Editing an antibody Fv against an Actinomyces israelii response regulator

An arginine projects from a helix at the heart of this site, and in the starting complex both antibody chains reach toward it, with glutamates and aromatic rings. The target is a response regulator transcription factor from Actinomyces israelii, possibly just one domain of it. Every structure and binding outcome described here comes from computational prediction, not from experiment.

Target sequence: MGAAARGETVPGVDWAAALDADGDFVKEHLTSTEARVLACYASGATSTAVAQEMGLSPCTVNTYVSRIRDKYRAVGRPVCSRVDLFRRAVEDGLLPCVCCS

Starting Fv: VH: EVQLQESGPSLVKPSQTLSLTCSVTGDSSTISEWSWIRKFPGNKLEYMGYIFNSGLINYHPSLKSRISITRDTSKNQYYLQLNSVTTEDTATYYCARNNLAYWGQGTSVTVSS VL: DIVLTQSPATLSVTPGDSVSLSCRASQSVEDELHWYQQKSHESPRLLIKYGSTLESGIPSRFSGSGSGTDFTLSINSVETEDFGMYFCQQSYSQSETFGGGTKLEIK

Folding the sequences together gives this model.
Amino acid sequence: MGAAARGETVPGVDWAAALDADGDFVKEHLTSTEARVLACYASGATSTAVAQEMGLSPCTVNTYVSRIRDKYRAVGRPVCSRVDLFRRAVEDGLLPCVCCS
Amino acid sequence: EVQLQESGPSLVKPSQTLSLTCSVTGDSSTISEWSWIRKFPGNKLEYMGYIFNSGLINYHPSLKSRISITRDTSKNQYYLQLNSVTTEDTATYYCARNNLAYWGQGTSVTVSS
Amino acid sequence: DIVLTQSPATLSVTPGDSVSLSCRASQSVEDELHWYQQKSHESPRLLIKYGSTLESGIPSRFSGSGSGTDFTLSINSVETEDFGMYFCQQSYSQSETFGGGTKLEIK
């Protein structure tokens, strides 16, 4: 696998990704702020929109995203793209599965 | 820009369910987050939980068995239910937009026989 | 839960004095510590976020410092409008908590 996260770049939602959520990853590995950033950023919000909602600078939001990616990589669940982050957020219960509606 | 107003009963009997509504005016998005906080007699604050417009919910663990936070985004309303209340649930209840620091006026709730 | 201990419980000062309020966390919260003011009959108001960032619209006489476990809110030259309760809050753990508060009152 090259640098791209194959399969996870498919548009929209991947129903299969929602089935294997690690319910404890958020509680064990992410701070409350990181969980909020993940939920917002993974849903497609710009760094500027997330920053406005959370009272952060866009640079700080990007730092949080980098930390989140590092934490996923540390447990063997690497994230290369925003679609990958969306899939992880659905798996871990931070976002609803939109394809199930 | 955002305004929040809590509403609900001021008196609830023990063992009943407390139900409160937060009515919101102003713009919001799927990433907007709405929180419930309460202030006990004696000025002690407790973070109860939050909900995103997208549906993500988080509850404080001490309340997880009794609390429900829901929303109706078409009405811009956010709801708190707290089951099986006791006199220890007497407090002023606030809704807030946690990350933009907007707080409602608060509504005082007494749990008493 | 992470316990936030605020001291002193009450601080009596004359307008014009400079003061420091302490918040100590039972474990590191990194920079995820925020300060709120609540005046009588008002809702809480965010003053300082993420340890040291001044919220928009808050007077520059307020400042925050610290990281990890020890945090300070400083008010340079207290004004009569500053009297009230001050709370710290951490957003590090998923079980977010507030400190017990410091009452700033007129001497």
């Amino acid at each position: 696998m090259g640098a791209a996260a194959r399969g996870e770049t498919v548009p929209g939602v991947d129903w299969a990704a929602a089935l294997d959520a690690d319910g404890d990853f958020v509680k064990e590995h992410l701070t409350s702020t990181e969980a909020r950033v993940l939920a917002c950023y993974a849903s497609g919000a710009t760094s500027t929109a997330v920053a406005q909602e959370m009272g952060l600078s866009p640079c700080t939001v990007n730092t949080y995203v980098s930390r989140i990616r590092d934490k996923y990589r540390a447990v063997g669940r690497p994230v290369c793209s925003r679609v990958d982050l969306f899939r992880r957020a659905v798996e871990d219960g931070l976002l609803p599965c939109v394809c199930c509606s | 820009e955002v305004q929040l107003q809590e509403s609900g009963p001021s008196l609830v009997k023990p063992s009943q369910t407390l139900s409160l509504t937060c009515s919101v005016t102003g713009d919001s998005s799927t990433i907007s987050e709405w929180s419930w906080i309460r202030k006990f007699p004696g000025n002690k604050l407790e973070y109860m939980g939050y909900i995103f417009n997208s549906g993500l919910i988080n509850y404080h663990p001490s309340l997880k068995s009794r609390i429900s936070i829901t929303r109706d985004t078409s009405k811009n309303q956010y709801y708190l239910q707290l089951n099986s209340v006791t006199t220890e649930d007497t407090a002023t209840y606030y809704c807030a937009r946690n990350n933009l620091a907007y707080w409602g006026q608060g509504t005082s709730v007494t749990v008493s026989s | 839960d992470i316990v936030l201990t605020q001291s002193p419980a009450t601080l009596s000062v004359t307008p014009g004095d400079s003061v420091s309020l302490s918040c100590r966390a039972s474990q590191s919260v990194e920079d995820e510590l925020h300060w709120y003011q609540q005046k009588s009959h008002e809702s809480p108001r965010l003053l300082i976020k993420y340890g040291s960032t001044l919220e928009s619209g808050i007077p520059s006489r307020f400042s925050g410092s610290g990281s990890g476990t020890d945090f300070t809110l400083s008010i340079n030259s207290v004004e009569t409008e500053d009297f009230g309760m001050y709370f710290c809050q951490q957003s590090y753990s998923q079980s977010e908590t507030f400190g017990g508060g410091t009452k700033l009152e007129i001497k």

Binder residues carry H: for the heavy chain or L: for the light, target residues have no prefix, and numbering runs sequentially along each chain. The arginine is Arg36. It starts out forming salt bridges with H:Glu33 and L:Glu96, hydrogen bonding to H:Tyr47, and lying against H:Tyr50 and H:Phe52. Nearby, H:Ile31 rests on Cys40, Ala45, Ala49, Val50 and Glu53, while the light chain hydrogen bonds along Leu30 to Thr33. Each round makes one edit to the incumbent, the best design so far.

Round 1 makes H:Glu33Leu in CDR-H1, which outperforms the starting design in silico and becomes the incumbent. The glutamate both lay against Arg36 and paired with its charge; leucine keeps only the packing. H:Phe52 gains Ala39, while H:Tyr50 loses touch with Arg36. With L:Glu96 already offering a countercharge, a second carboxylate may not repay the cost of shedding its water, whereas leucine can cover the arginine cheaply.

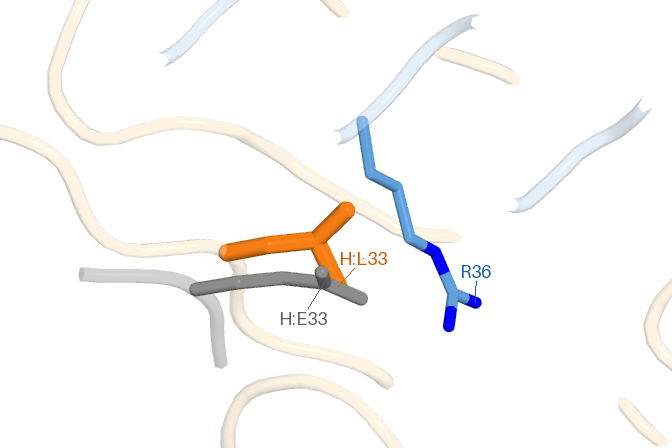
H:Glu33Leu beside Arg36, with the old side chain in gray, the new one in orange and the target in blue. The close-ups each come from a single predicted structure, whose polar contacts are dashed; some don't hold up in repeat predictions, and the text doesn't count them.

In round 2, H:Asn99Met in CDR-H3 comes out about level with the incumbent, which stays. The asparagine only grazed Arg36, Glu53, Met54 and Gly55, and methionine settles against Arg36. Elsewhere L:Gln94 picks up Lys27 and H:Asn98 lets go of Glu53. More packing on the arginine from this position brings no evident net gain.

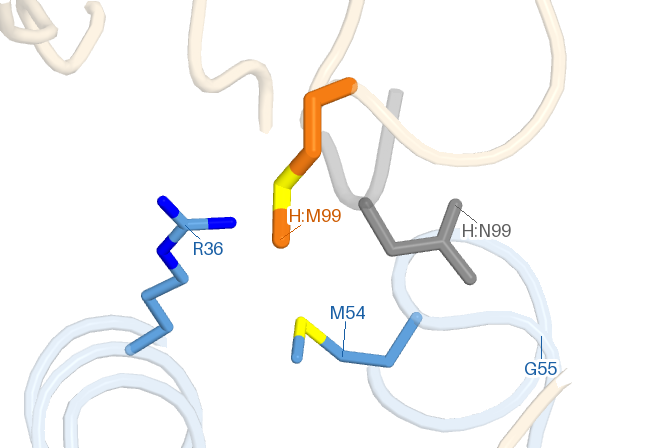
H:Asn99Met with target residues Arg36, Met54 and Gly55.

Round 3 tries H:Phe52Lys in CDR-H2. It underperforms by a wide margin in silico and is discarded. The phenyl ring lay across Arg36, Ala39 and Cys40 on one helix; with lysine, the prediction cannot place the binder reliably, so there are no new contacts to read. Probably the loss of a flat nonpolar surface is compounded by bringing a positive charge next to Arg36.

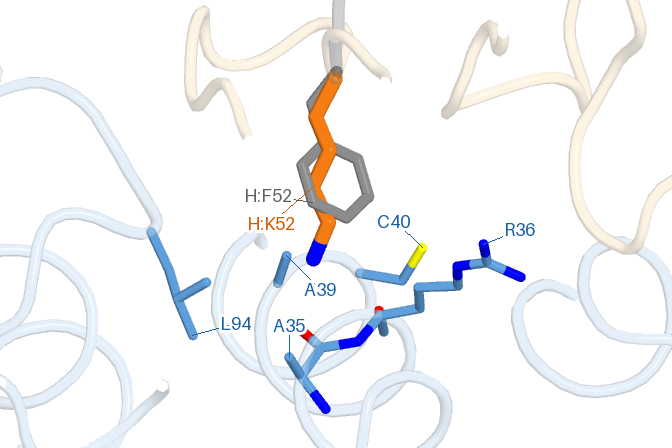
H:Phe52Lys laid onto the earlier design's pose, with Ala35, Arg36, Ala39, Cys40 and Leu94.

L:Glu96Thr, the CDR-L3 edit of round 4, underperforms in silico and is dropped. Glutamate hydrogen bonded to Ser32, packed against it and formed a salt bridge with Arg36. The shorter, neutral threonine holds no lasting contact. The binder shifts, giving H:Ile31 and H:Phe52 new packing but breaking the backbone hydrogen bond from L:Tyr92 to Ser32 and the contact of H:Asn98 with Glu53. Unlike H:Glu33, this acid seems to matter, perhaps because it ties Ser32 to Arg36 and is now the arginine's remaining salt-bridge partner.

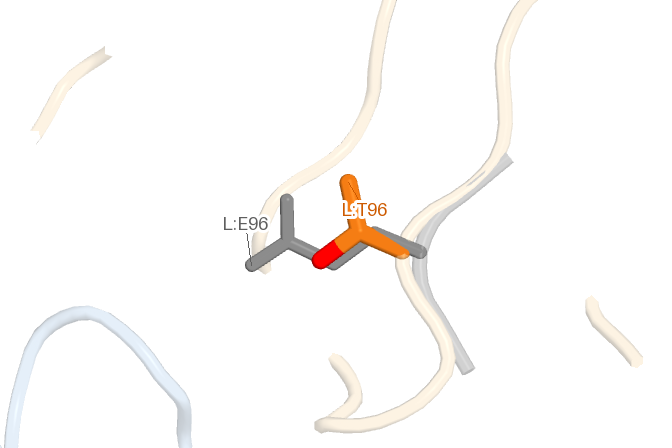
L:Glu96Thr with the old binder laid onto the new pose, where no target residue is near enough to draw.

Round 5 brings L:Tyr50Ala in CDR-L2, and the incumbent holds, since the variant underperforms in silico. Tyrosine packed on Thr33 and Leu56, and alanine keeps neither contact. H:Asn98 gains a backbone hydrogen bond to Arg36 and L:Glu32 packs on Thr31, but L:Glu32 also ends up near the like charge of the target's Glu34. Lost packing is the likeliest cause, possibly with some repulsion added.

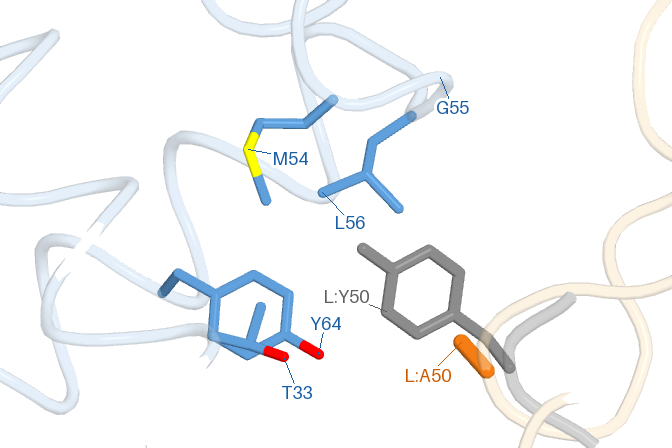
L:Tyr50Ala with Thr33, Met54, Gly55, Leu56 and Tyr64.

With H:Ser29Thr in CDR-H1, round 6 makes no appreciable difference, and serine stays. It only brushed Glu53, and threonine finds no steady partner. L:Gln94 gains packing on Val26 and Ser32, while Glu53 loses its salt bridge to H:Arg97 and its contact with H:Asn98. Position 29 appears too peripheral for an extra methyl group to count.

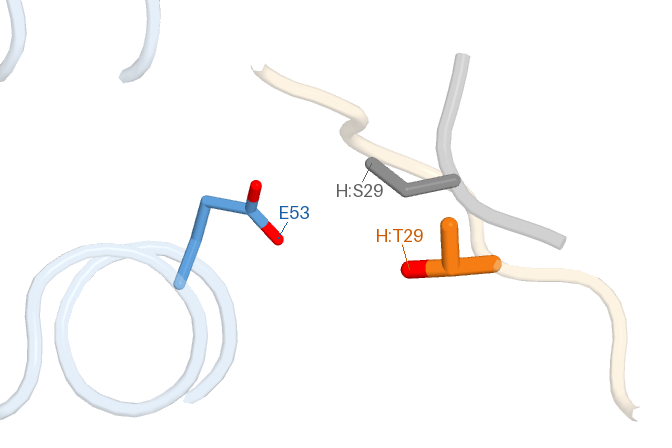
H:Ser29Thr near Glu53.

Round 7 puts L:Gln94Arg into CDR-L3; it underperforms in silico and is not kept. The glutamine hydrogen bonded to the backbone of Leu30 and Thr31, in the loop leading into the Arg36 helix. Arginine gives up those bonds and merely leans on Val26. An amide can both donate and accept hydrogen bonds, and its reach seems to suit this backbone better than that of the longer, charged side chain.

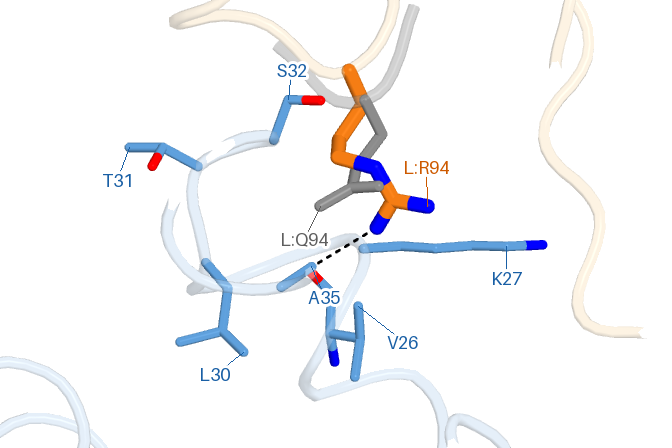
L:Gln94Arg with Val26, Lys27, Leu30, Thr31, Ser32 and Ala35.

Round 8 tests H:Ser54Phe in CDR-H2, which outperforms the incumbent in silico and replaces it. Serine sat at the fringe of Leu94, Leu95 and Pro96, whereas phenylalanine packs on Trp15, Ala39 and Leu95. H:Ile57 now makes a backbone hydrogen bond with Ala17 and packs on Ala18, and H:Tyr50 returns to Arg36, though H:Phe52 gives up Ala39. The ring appears to fill a hydrophobic patch that serine left vacant, and may help seat the target's N-terminal loop along CDR-H2.

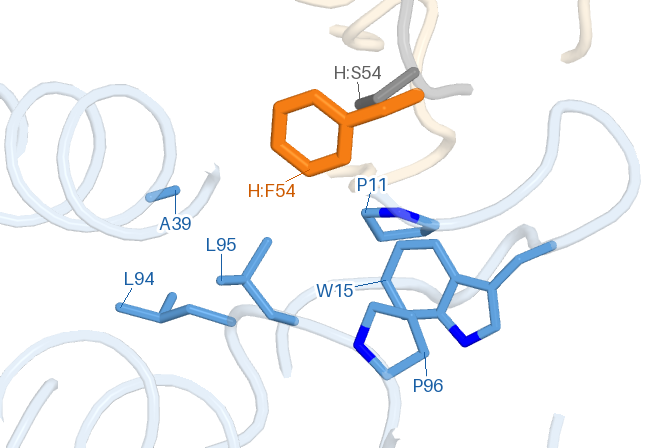
H:Ser54Phe among Pro11, Trp15, Ala39, Leu94, Leu95 and Pro96.

In round 9 the edit is H:Asn98Ser in CDR-H3. The variant outperforms in silico and is carried forward along with H:Leu33 and H:Phe54. Asparagine packed on Glu53 and hydrogen bonded to the backbone of Gln52. Serine keeps the packing but directs its hydrogen bond to Glu53 itself. A short hydroxyl donor is a good partner for a glutamate, which plausibly accounts for the gain.

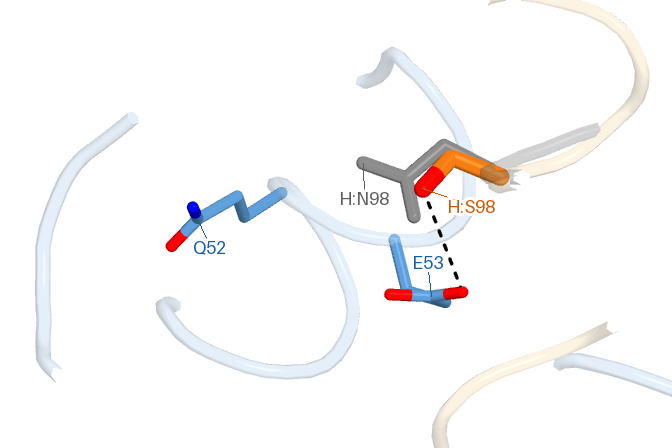
H:Asn98Ser beside Gln52 and Glu53.

H:Leu56Tyr follows in round 10, in CDR-H2, and is set aside because it underperforms in silico. Leucine nestled among Trp15, Leu19 and Leu94; tyrosine lies against Gly93 and Leu94 instead. The pose moves, H:Phe54 loses Trp15, and both H:Gly55 and H:Ile57 lose their backbone hydrogen bonds to Ala17. The longer, rigid ring apparently cannot occupy the leucine's space without unseating the neighboring target loop.

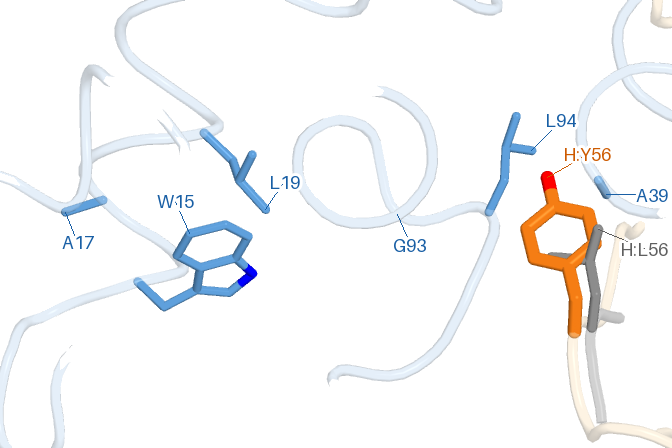
H:Leu56Tyr with Trp15, Ala17, Leu19, Ala39, Gly93 and Leu94.

Round 11 tries L:Gln94Trp, which underperforms heavily in silico, leaving the incumbent in place. Glutamine by now packs on Ala21 and Ser32 as well as bonding to the Leu30 and Thr31 backbone. Tryptophan spreads over Val26, Lys27, Thr31, Ser32 and Ala35 and keeps the bond to Leu30, but not to Thr31. H:Asn58 gains a hydrogen bond to Lys27, yet H:Leu33 comes away from Glu53, H:Phe54 from Trp15 and H:Ile57 from Ala17. As with arginine, a larger residue fails to reproduce the glutamine's bonding, and here its bulk seems to disturb the heavy chain's fit too.

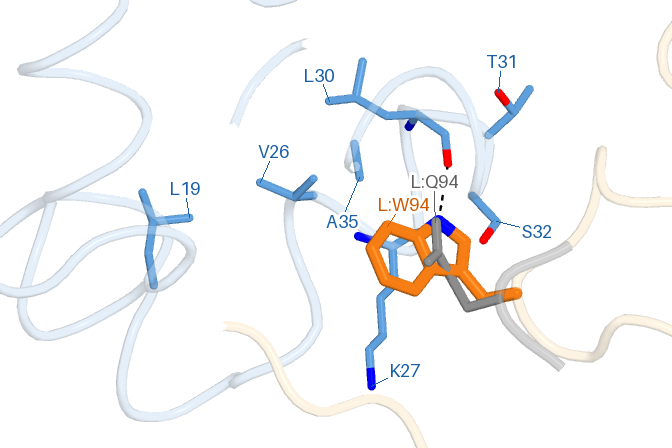
L:Gln94Trp with Leu19, Val26, Lys27, Leu30, Thr31, Ser32 and Ala35.

For round 12, H:Asn99Gln performs much like the incumbent and is not adopted. In the current complex, asparagine hydrogen bonds to Arg36. Glutamine keeps that bond, adds one to Thr33 and packs on Met54. The contacts do not explain why this earns nothing, but together with the methionine result it suggests a tolerant position.

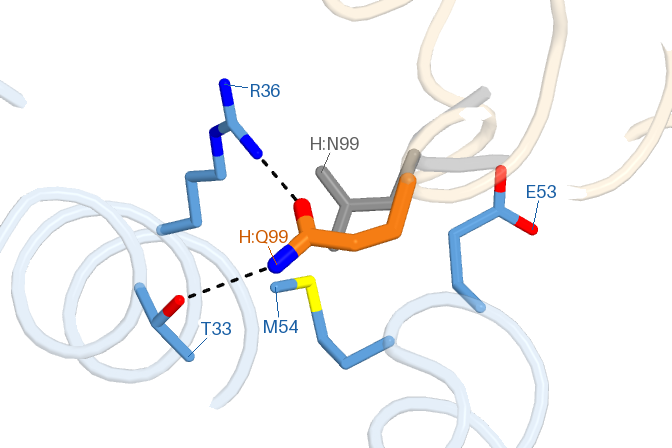
H:Asn99Gln with Thr33, Arg36, Glu53 and Met54.

Round 13 makes L:Ser91Thr in CDR-L3, with essentially no change in outcome, so serine remains. Serine made backbone hydrogen bonds with Ser32 and Thr33, plus a further hydrogen bond to Thr33. Threonine loses only the backbone bond with Thr33. The hydroxyl common to both residues probably preserves enough of the interaction.

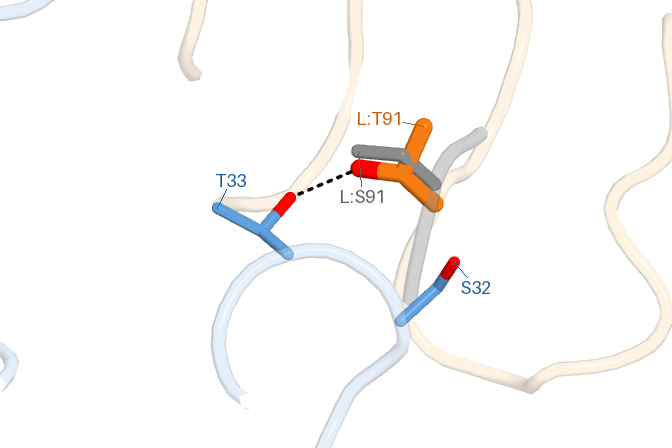
L:Ser91Thr next to Ser32 and Thr33.

H:Phe52Tyr, in round 14, underperforms severely in silico and is rejected. Tyrosine packs on Arg36 and Cys40 just as phenylalanine did, and the only loss is between H:Leu33 and Glu53, so the contacts hardly explain the size of the drop. The hydroxyl may be buried without a partner. Since lysine also fared very poorly, this position seems not to tolerate a polar tip.

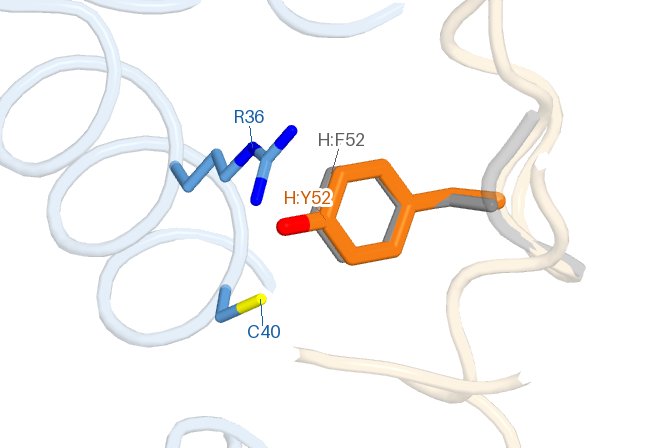
H:Phe52Tyr against Arg36 and Cys40.

Round 15 examines H:Phe54Gly. In silico it underperforms, and phenylalanine is retained. The packing on Trp15, Ala39 and Leu95 disappears, leaving glycine with a backbone hydrogen bond to Leu94. The binder repositions, with H:Phe52 taking up Ala35, Ala39 and Leu94 while H:Ile31 leaves Cys40, Ala45 and Ala49. Both glycine and serine trail phenylalanine here, which supports the idea that the patch needs a large nonpolar side chain.

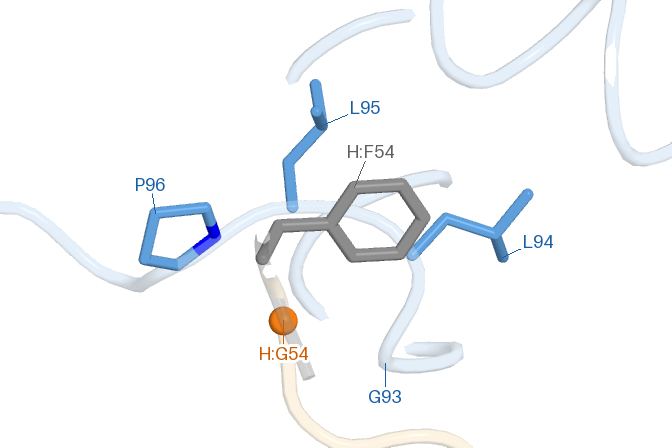
H:Phe54Gly with the old binder laid onto the new pose, near Gly93, Leu94, Leu95 and Pro96.

In round 16, L:Tyr50Phe runs about even with the incumbent, and tyrosine stays. Phenylalanine keeps the packing on Thr33 and Leu56 but cannot make the tyrosine's hydrogen bond to the Met54 backbone. H:Asn99 now bonds to that backbone and L:Lys49 to that of Gly55, while L:Ser91 loses its backbone bond with Thr33. Set beside the alanine result, this suggests that the ring matters and the hydroxyl is dispensable.

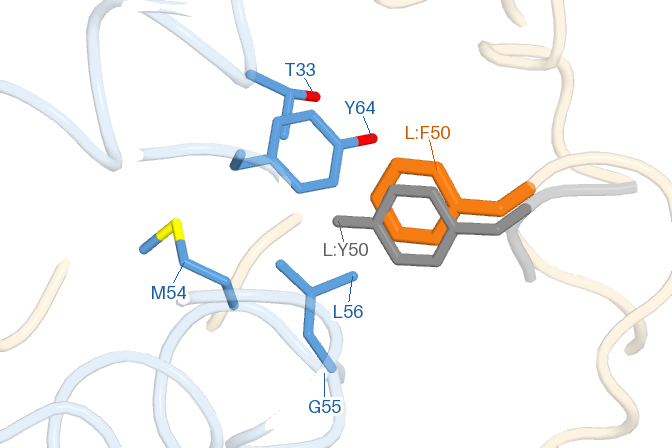
L:Tyr50Phe with Thr33, Met54, Gly55, Leu56 and Tyr64.

The best design overall is the one from round 9, combining H:Glu33Leu, H:Ser54Phe and H:Asn98Ser. It far outperforms the starting Fv in silico, and its interface is predicted with confidence.

Final Fv: VH: EVQLQESGPSLVKPSQTLSLTCSVTGDSSTISLWSWIRKFPGNKLEYMGYIFNFGLINYHPSLKSRISITRDTSKNQYYLQLNSVTTEDTATYYCARSNLAYWGQGTSVTVSS VL: DIVLTQSPATLSVTPGDSVSLSCRASQSVEDELHWYQQKSHESPRLLIKYGSTLESGIPSRFSGSGSGTDFTLSINSVETEDFGMYFCQQSYSQSETFGGGTKLEIK

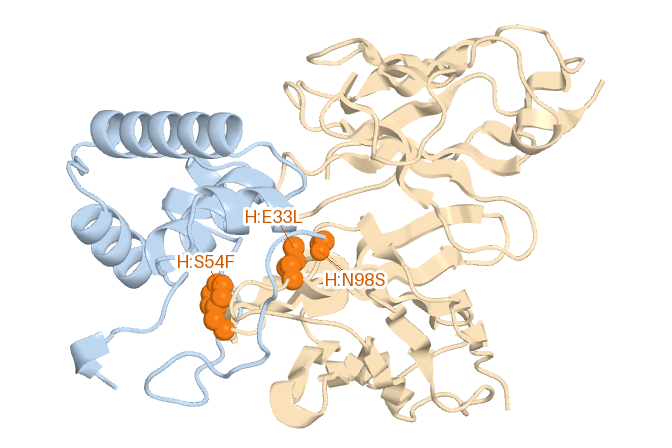
The whole final complex, with the target in pale blue, the binder in pale orange and side chains that differ from the start as orange spheres.

The predictions favor a binder that surrounds Arg36 with nonpolar packing, from leucine at H:33 and phenylalanine at H:52, while L:Glu96 supplies the countercharge and bonds to Ser32. On the hydrophobic surface around Trp15, Leu19, Ala39, Leu94 and Leu95, they favor a large ring at H:54 and a compact leucine at H:56, leaving the CDR-H2 backbone free to pair with Ala17. The polar edges call for well-placed hydrogen bonds: serine at H:98 for Glu53, and glutamine at L:94 for the Leu30 and Thr31 backbone. L:50 wants an aromatic ring over Thr33 and Leu56, with or without a hydroxyl, while H:29, H:99 and L:91 accept the substitutions tried without benefit. What the predictions disfavor is a polar or charged tip at H:52, extra bulk at H:56 or L:94, loss of the ring at H:54 or L:50, and removal of the acid at L:96.